# Mutants of a nanobody modelled against a Vibrio helix-turn-helix protein

The target was a helix-turn-helix domain-containing protein from the Vibrio harveyi group.

Target sequence: NGQMNEDKLLSFGDRVRKARAMHSPKLNQYQLAERAGLKQSTISRIEKGDFQGTAKLVELAAALNVSPIWLSTGEGDMKPQGGDEHSELQRLSHAVQRLGLNREQVEELVNQAIIIATKMI

Starting nanobody, numbered sequentially along the chain: QVQLVETGGGLVQAGGSLRLSCVASGGTSSIQRMGWFRQAPGKERDFVAGISISRGTTYYQDSVKGRFTISRDNAKNTVYLQMNSLKPEDTAVYYCKAIVRVPGSSFDDYSVWGRGTLVTVSS

A model of the two together, with the target as the first chain:
Amino acid sequence: NGQMNEDKLLSFGDRVRKARAMHSPKLNQYQLAERAGLKQSTISRIEKGDFQGTAKLVELAAALNVSPIWLSTGEGDMKPQGGDEHSELQRLSHAVQRLGLNREQVEELVNQAIIIATKMI
Amino acid sequence: QVQLVETGGGLVQAGGSLRLSCVASGGTSSIQRMGWFRQAPGKERDFVAGISISRGTTYYQDSVKGRFTISRDNAKNTVYLQMNSLKPEDTAVYYCKAIVRVPGSSFDDYSVWGRGTLVTVSS
């Protein structure tokens, strides 16, 4: 649809700003920073395109209540996905459960997987 | 630093055609996607069309599908918007936009905008 197509022409910082604005009530940068465990100045830099780090993608997506894939690339649904659209990713989810990874380990795994996937395109 | 320059705007009668060009210069190898937005007087800037530079995939606002075509010439670092069957409601300043990857980053990017080119469609 038109909204998903426009998201592909937003920068990472623009998508952060959009996601904040779509909350009811709207999240300001200070509130987002608090929820994500970041400084407000870090949020401001991200939105301006001045930020040099991406280690907090999953945390930021969670704080914004959006899909990390949408946030990082503009692809897919903005809403967080409980499951995935690929059976292969379901296999990964099950493997993570069997390995007993804690939340921090899963977040790091996801961050690394997205980095790898971004490099493939 | 990436810079964008639009050309091809002008005055045209309803039903007519125009072709807009957007030439990118500076660090163009970092451009991931390009596209067009437009802003009519008193309105917000609206998405029109976009294209992935690497994949060539195109995407359009519903109101322009079938009438507008976005294309690229990577050798010239240029993106085109062919606008056919123009209507008075297409009157706007048309802006080129590029999404540019920050060097060394996996996720960070920034937007670059052109100065805009005016399209006026008379009835």
């Amino acid at each position: 649809n038109g909204q998903m197509n426009e998201d592909k022409l937003l920068s990472f910082g623009d998508r952060v700003r959009k996601a904040r604005a779509m909350h009811s009530p709207k999240l300001n940068q200070y509130q987002l920073a608090e929820r994500a465990g970041l400084k407000q100045s870090t949020i401001s830099r991200i939105e301006k395109g001045d930020f040099q780090g991406t280690a907090k993608l999953v945390e930021l997506a969670a704080a914004l209540n959006v899909s990390p894939i949408w946030l990082s690339t503009g692809e897919g649904d903005m809403k967080p996905q409980g499951g995935d659209e690929h059976s292969e990713l379901q296999r990964l989810s099950h493997a993570v459960q069997r390995l007993g990874l804690n939340r921090e380990q899963v977040e790091e795994l996801v961050n690394q997987a997205i980095i790898i996937a971004t490099k493939m395109i | 630093q990436v810079q964008l320059v639009e050309t091809g705007g002008g005055l045209v009668q309803a039903g007519g055609s125009l072709r807009l060009s957007c030439v990118a210069s500076g660090g163009t190898s970092s451009i991931q996607r390009m596209g067009w937005f437009r802003q009519a007087p008193g309105k917000e800037r609206d998405f029109v069309a976009g294209i992935s530079i690497s994949r060539g995939t195109t995407y359009y606002q519903d109101s322009v599908k079938g009438r507008f075509t976005i294309s690229r010439d990577n050798a010239k670092n240029t993106v085109y918007l062919q606008m056919n069957s123009l209507k008075p409601e297409d009157t706007a300043v048309y802006y080129c936009k590029a999404i540019v990857r920050v060097p060394g980053s996996s996720f960070d990017d920034y937007s670059v905008w052109g100065r805009g080119t005016l399209v006026t469609v008379s009835s």

All structures and effects reported here came from computational prediction, and none was measured.

## 1. Y59F and S111N

Predicted affinity after Y59F and S111N stood far above that of the starting nanobody. In CDR2, F59 lay against target N5 and K8 as tyrosine had, without the hydroxyl. In CDR3, N111 preserved the hydrogen bond from serine to target D14, while binder D108 gained one to the backbone of target F51. These modest changes did not readily explain so large a gain, and neither mutation could be credited alone. The double mutant became the working design.

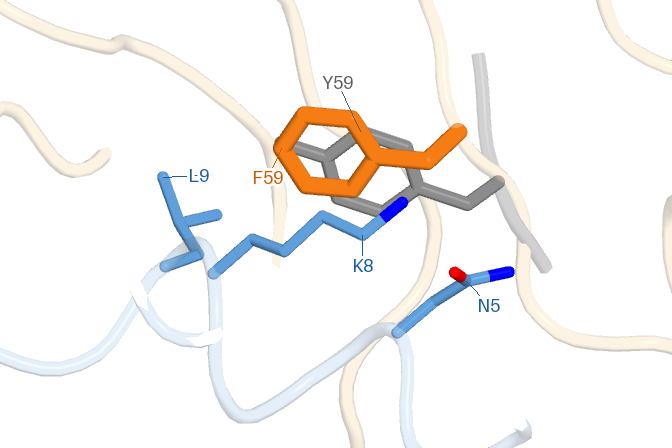
Y59F beside target N5, K8 and L9, with the old side chain gray, the new one orange and target residues blue. These views use one predicted model apiece and draw its polar contacts as dashes; the text follows the consensus of the predictions, so the two can differ.

## 2. R33K

Binding after R33K was predicted to be stronger. In CDR1, arginine had hydrogen-bonded to the backbone of target K8 but sat near the like charge of target R15. Lysine kept that bond, rested against K8 and also bonded to the backbone of target T73. Although still positive, it no longer approached R15, which probably eased repulsion. Elsewhere, binder F59 reached target L9, and binder D62 bonded to the backbone of target G2. R33K was carried forward.

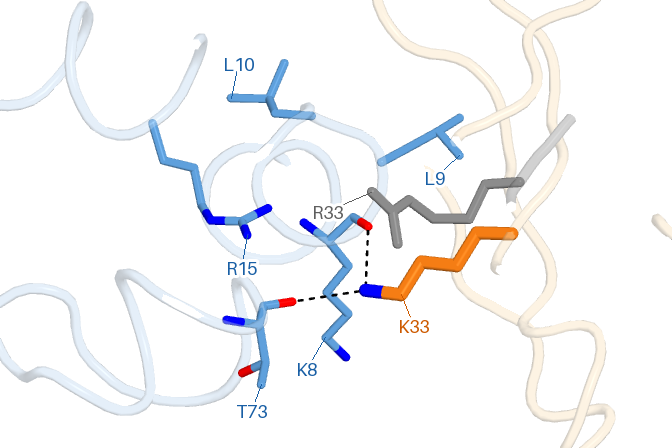
R33K with target K8, R15 and T73.

## 3. D108E and N111P

Relative to the working design, D108E with N111P weakened the predicted interaction. The longer E108, in CDR3, left target G49, contacted F12, F51, T54 and A55, and moved its hydrogen bond from the backbone of F51 to that of A55. P111 touched target S11 but, lacking a donor, lost the bond to D14. The bond from binder D62 to target G2 also disappeared. Losing the D14 bond was a plausible cause, though the mutations were not separated. Neither was kept.

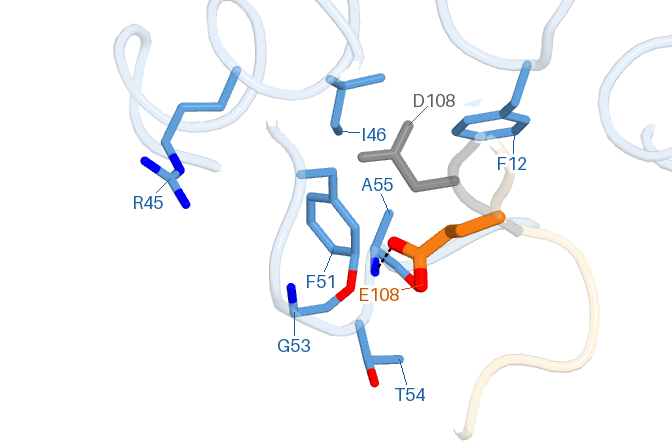
D108E with target F12, F51, T54 and A55.

## 4. D108M

The predicted effect of D108M on affinity was beneficial. Aspartate had lain against target G49 and F51 and bonded to the F51 backbone, whereas methionine settled against the helical residues F12 and I46. A flexible, nonpolar side chain presumably suited that hydrophobic patch well enough to outweigh the lost bond. Binder F107 also gained contact with target A55, while binder S106 and D109 stopped packing against target I115 and F12, respectively. D108M joined the working design.

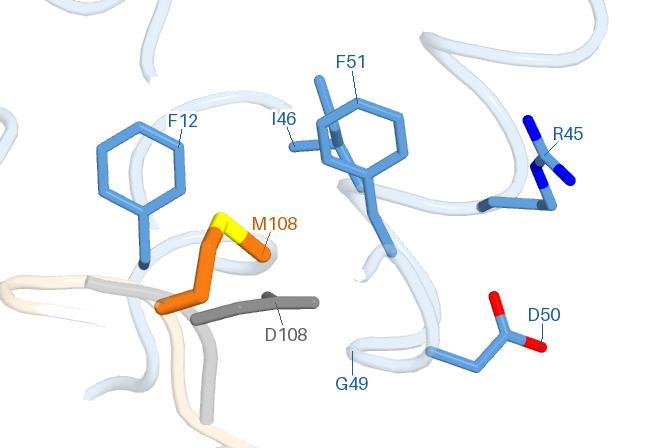
D108M with target F12, I46, G49 and F51.

## 5. G35W

Predicted affinity after G35W fell far below that of the working design. G35, in CDR1, had only grazed target L9, and the tryptophan mutant could not be placed reliably on the target. With binder F37, F47, F59 and I99 already surrounding L9, there may have been no room for an indole ring. Glycine was retained.

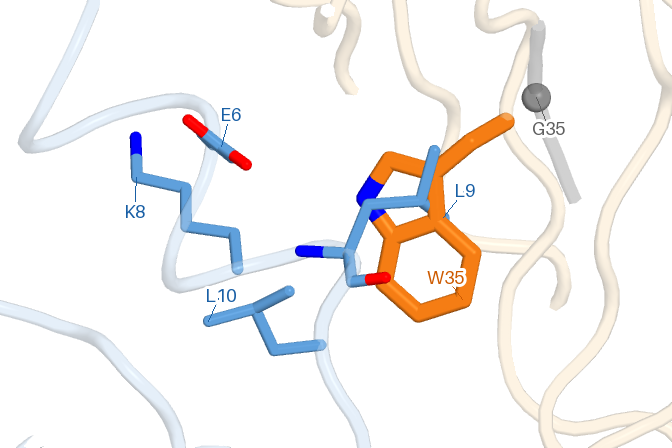
G35W laid onto the earlier design's pose, with target E6, K8, L9 and L10.

## 6. R55K and M108G

Binding after R55K and M108G was computed to be weaker. In CDR2, R55 had made only marginal contact with target E75, and lysine lay against target I121 instead. G108 gave up the methionine's packing against target F12 and I46 and merely brushed F51, although binder S106 regained target I115. Uncovering the hydrophobic patch seemed the likelier cause, but this pair could not establish it. Both mutations were dropped.

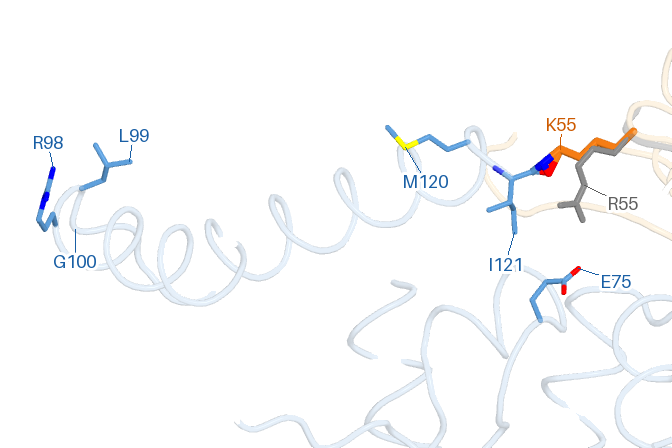
R55K with target E75 and I121.

## 7. K33Q

Relative to the working design, K33Q made the modelled interaction much weaker. Lysine had bonded to the backbones of target K8 and T73, whereas the glutamine mutant yielded no dependable complex. A shorter, neutral amide may have been a poor substitute for an ammonium group, which can donate to several backbone carbonyls. K33 was kept.

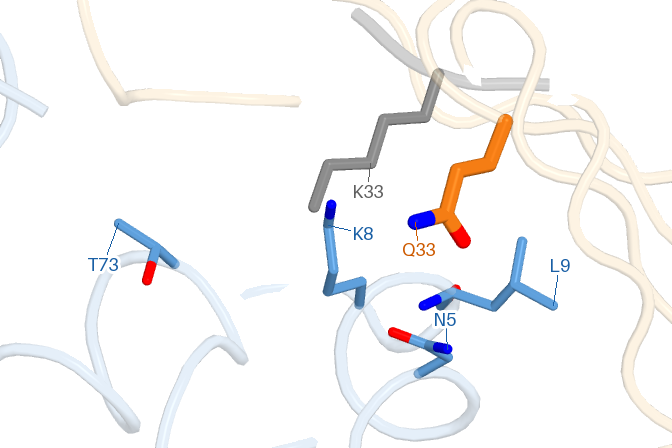
K33Q with target K8, L9 and T73.

## 8. M34Q

Essentially no effect on affinity was expected from M34Q. Methionine and glutamine at this CDR1 position both made only glancing contact with target L9, and binder S106 regained contact with target I115. This residue usually points into the nanobody core, which may explain why the interface was indifferent to its polarity. The mutation was not adopted.

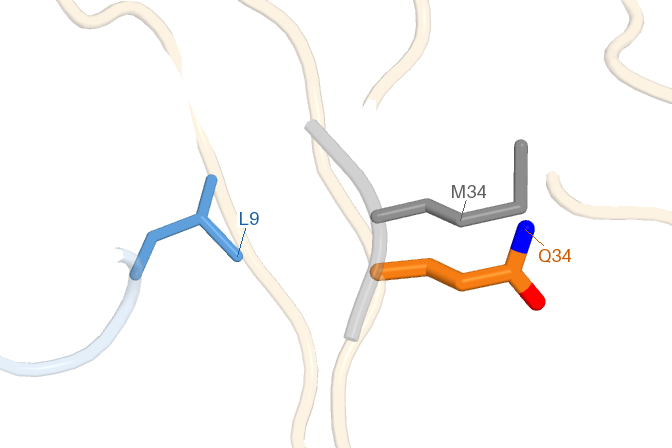
M34Q beside target L9.

## 9. N111D

Predicted affinity after N111D stood below that of the working design. The asparagine's hydrogen bond to target D14 gave way to a close approach of like charges. Because the side chains are similar in size, the loss probably reflected the replacement of a donor by a repelling carboxylate. Added packing of binder K33 against target K8, and of binder S106 against target I115, did not compensate. N111 was retained.

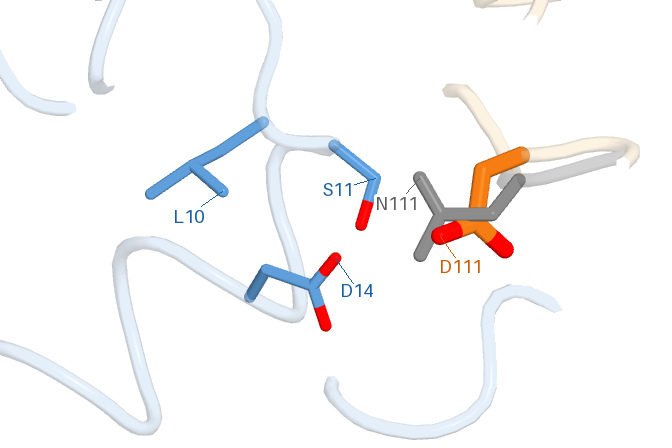
N111D with target L10, S11 and D14.

## 10. F59L and D109E

Binding after F59L and D109E was predicted to be much weaker. F59 had covered target N5, K8 and L9, while D109, in CDR3, had rested against target S11 and bonded to the backbone of F12. The mutant had no trustworthy binding geometry, so its contacts were unknown. Leucine offers less flat surface than phenylalanine, and glutamate lengthens the reach of the carboxylate; either could have been responsible. Neither was kept.

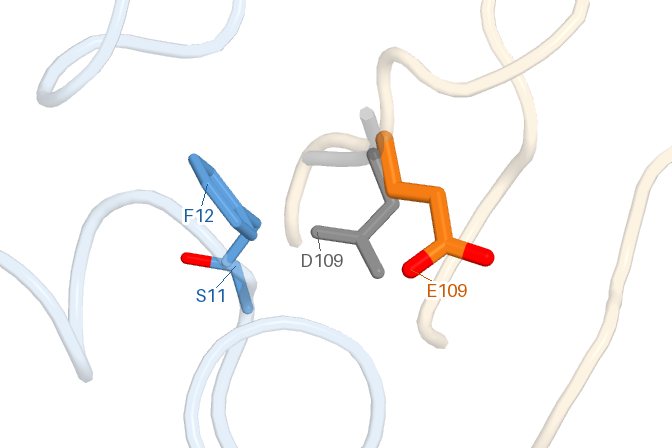
D109E laid onto the earlier design's pose, with target S11 and F12.

## 11. R55K and F107Y

Relative to the working design, R55K with F107Y left the predicted interaction about the same. K55 made no lasting target contact, where arginine had skimmed E75. In CDR3, Y107 kept the phenylalanine's contacts with target F12, A55, L57 and S72, reached I115 and bonded to the A55 backbone. Binder K33 also packed against target K8. These additions brought no net benefit, and neither mutation was adopted. Unless the two effects cancelled, R55K was tolerated, pointing to M108G as the liability in mutant 6.

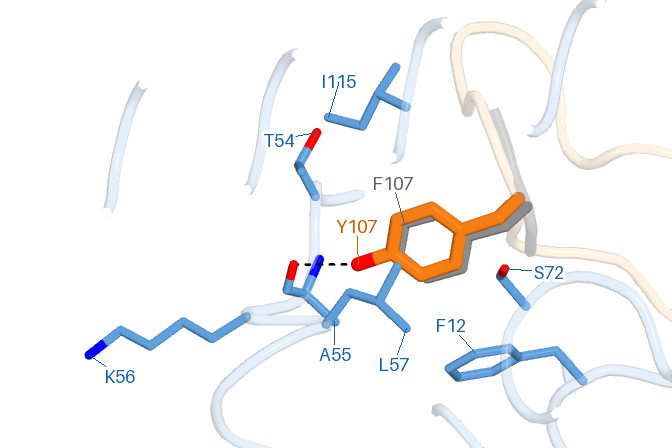
F107Y with target F12, A55, L57, S72 and I115.

## 12. F59L and D109R

The computed effect of F59L with D109R on affinity was strongly detrimental. No reliable complex emerged to show what became of the contacts of binder F59 with target N5, K8 and L9, or of binder D109 with target S11 and F12. Arginine reversed the charge and added bulk, but because F59L was shared with mutant 10, the loss could not be assigned to position 109. Both mutations were discarded.

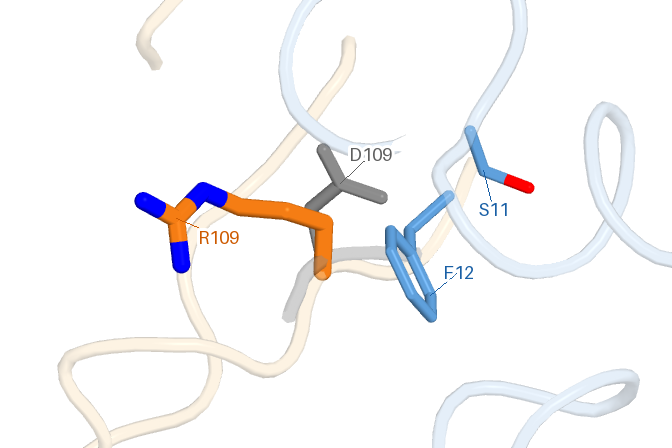
D109R laid onto the earlier design's pose, with target S11 and F12.

## 13. D109V

Predicted affinity after D109V lay far below that of the working design, and the mutant could not be positioned with confidence. A change at 109 was therefore sufficient for a large loss, leaving the effect of F59L unresolved. Valine has no side-chain acceptor, so the aspartate's bond to the target F12 backbone, beside S11, was probably important. D109 was retained.

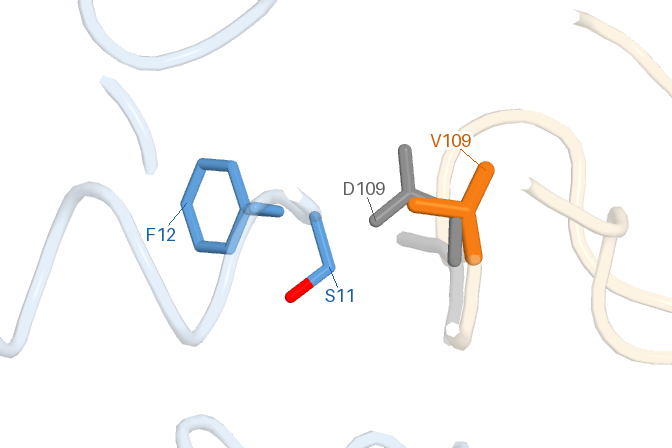
D109V laid onto the earlier design's pose, with target S11 and F12.

## 14. K97R

Binding after K97R was modelled as much weaker. Like lysine, arginine at this CDR3 position bonded to the backbone of target L9 and formed a salt bridge with D14, and binder M108 additionally touched target F51. The contacts did not explain the loss, although the bulkier guanidinium may have fitted less well. K97 was kept.

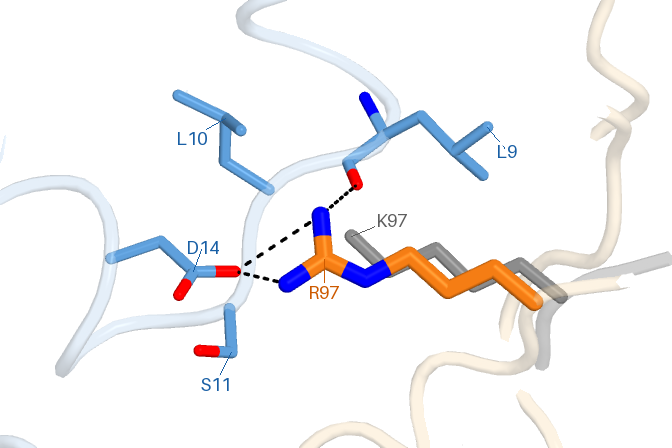
K97R with target L9, L10, S11 and D14.

## 15. K33P

Relative to the working design, K33P greatly weakened the predicted interaction, and no credible complex was obtained. Proline could not supply the lysine's bonds to the backbones of target K8 and T73, and may also have distorted CDR1. Together with the arginine and glutamine results, this suggested a specific preference for lysine. The mutation was not adopted.

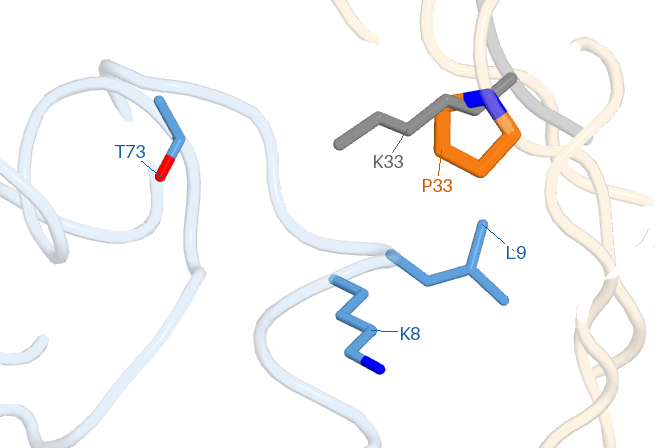
K33P with target K8, L9 and T73.

## Final design and target preferences

The best design was mutant 4, carrying R33K, Y59F, D108M and S111N. Its predicted affinity was far above that of the starting nanobody, and its interface was modelled with moderate confidence.

Final sequence: QVQLVETGGGLVQAGGSLRLSCVASGGTSSIQKMGWFRQAPGKERDFVAGISISRGTTFYQDSVKGRFTISRDNAKNTVYLQMNSLKPEDTAVYYCKAIVRVPGSSFMDYNVWGRGTLVTVSS

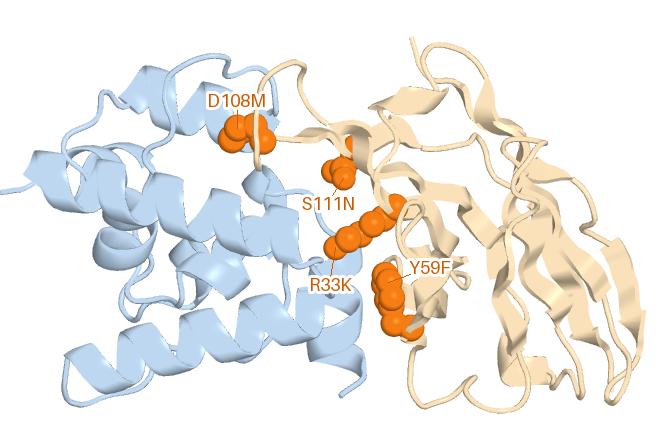
The whole final complex, with the target pale blue, the binder pale orange and side chains differing from the start as orange spheres.

The predictions favored nonpolar cover on two target surfaces. Binder F37, F47, F59 and I99 gathered around target L9 and its neighbors, beside a glycine at binder position 35. On the second surface, an aromatic ring at binder position 107 met target F12, A55, L57 and S72, and methionine at 108 covered F12 and I46.

The favored polar groups were closely specified: lysine at binder position 33 for the target K8 and T73 backbones, lysine at 97 for the L9 backbone and D14, aspartate at 109 for the F12 backbone, and a neutral donor such as asparagine at 111 for D14. Binder positions 34 and 55 appeared to contribute little.

The predictions argued against bulk at 35, like charges near target D14 or R15, valine at 109 and, less directly, loss of the side chain at 108. They also disfavored every tested alternative to the two lysines, even arginine at 97, which preserved the same contacts.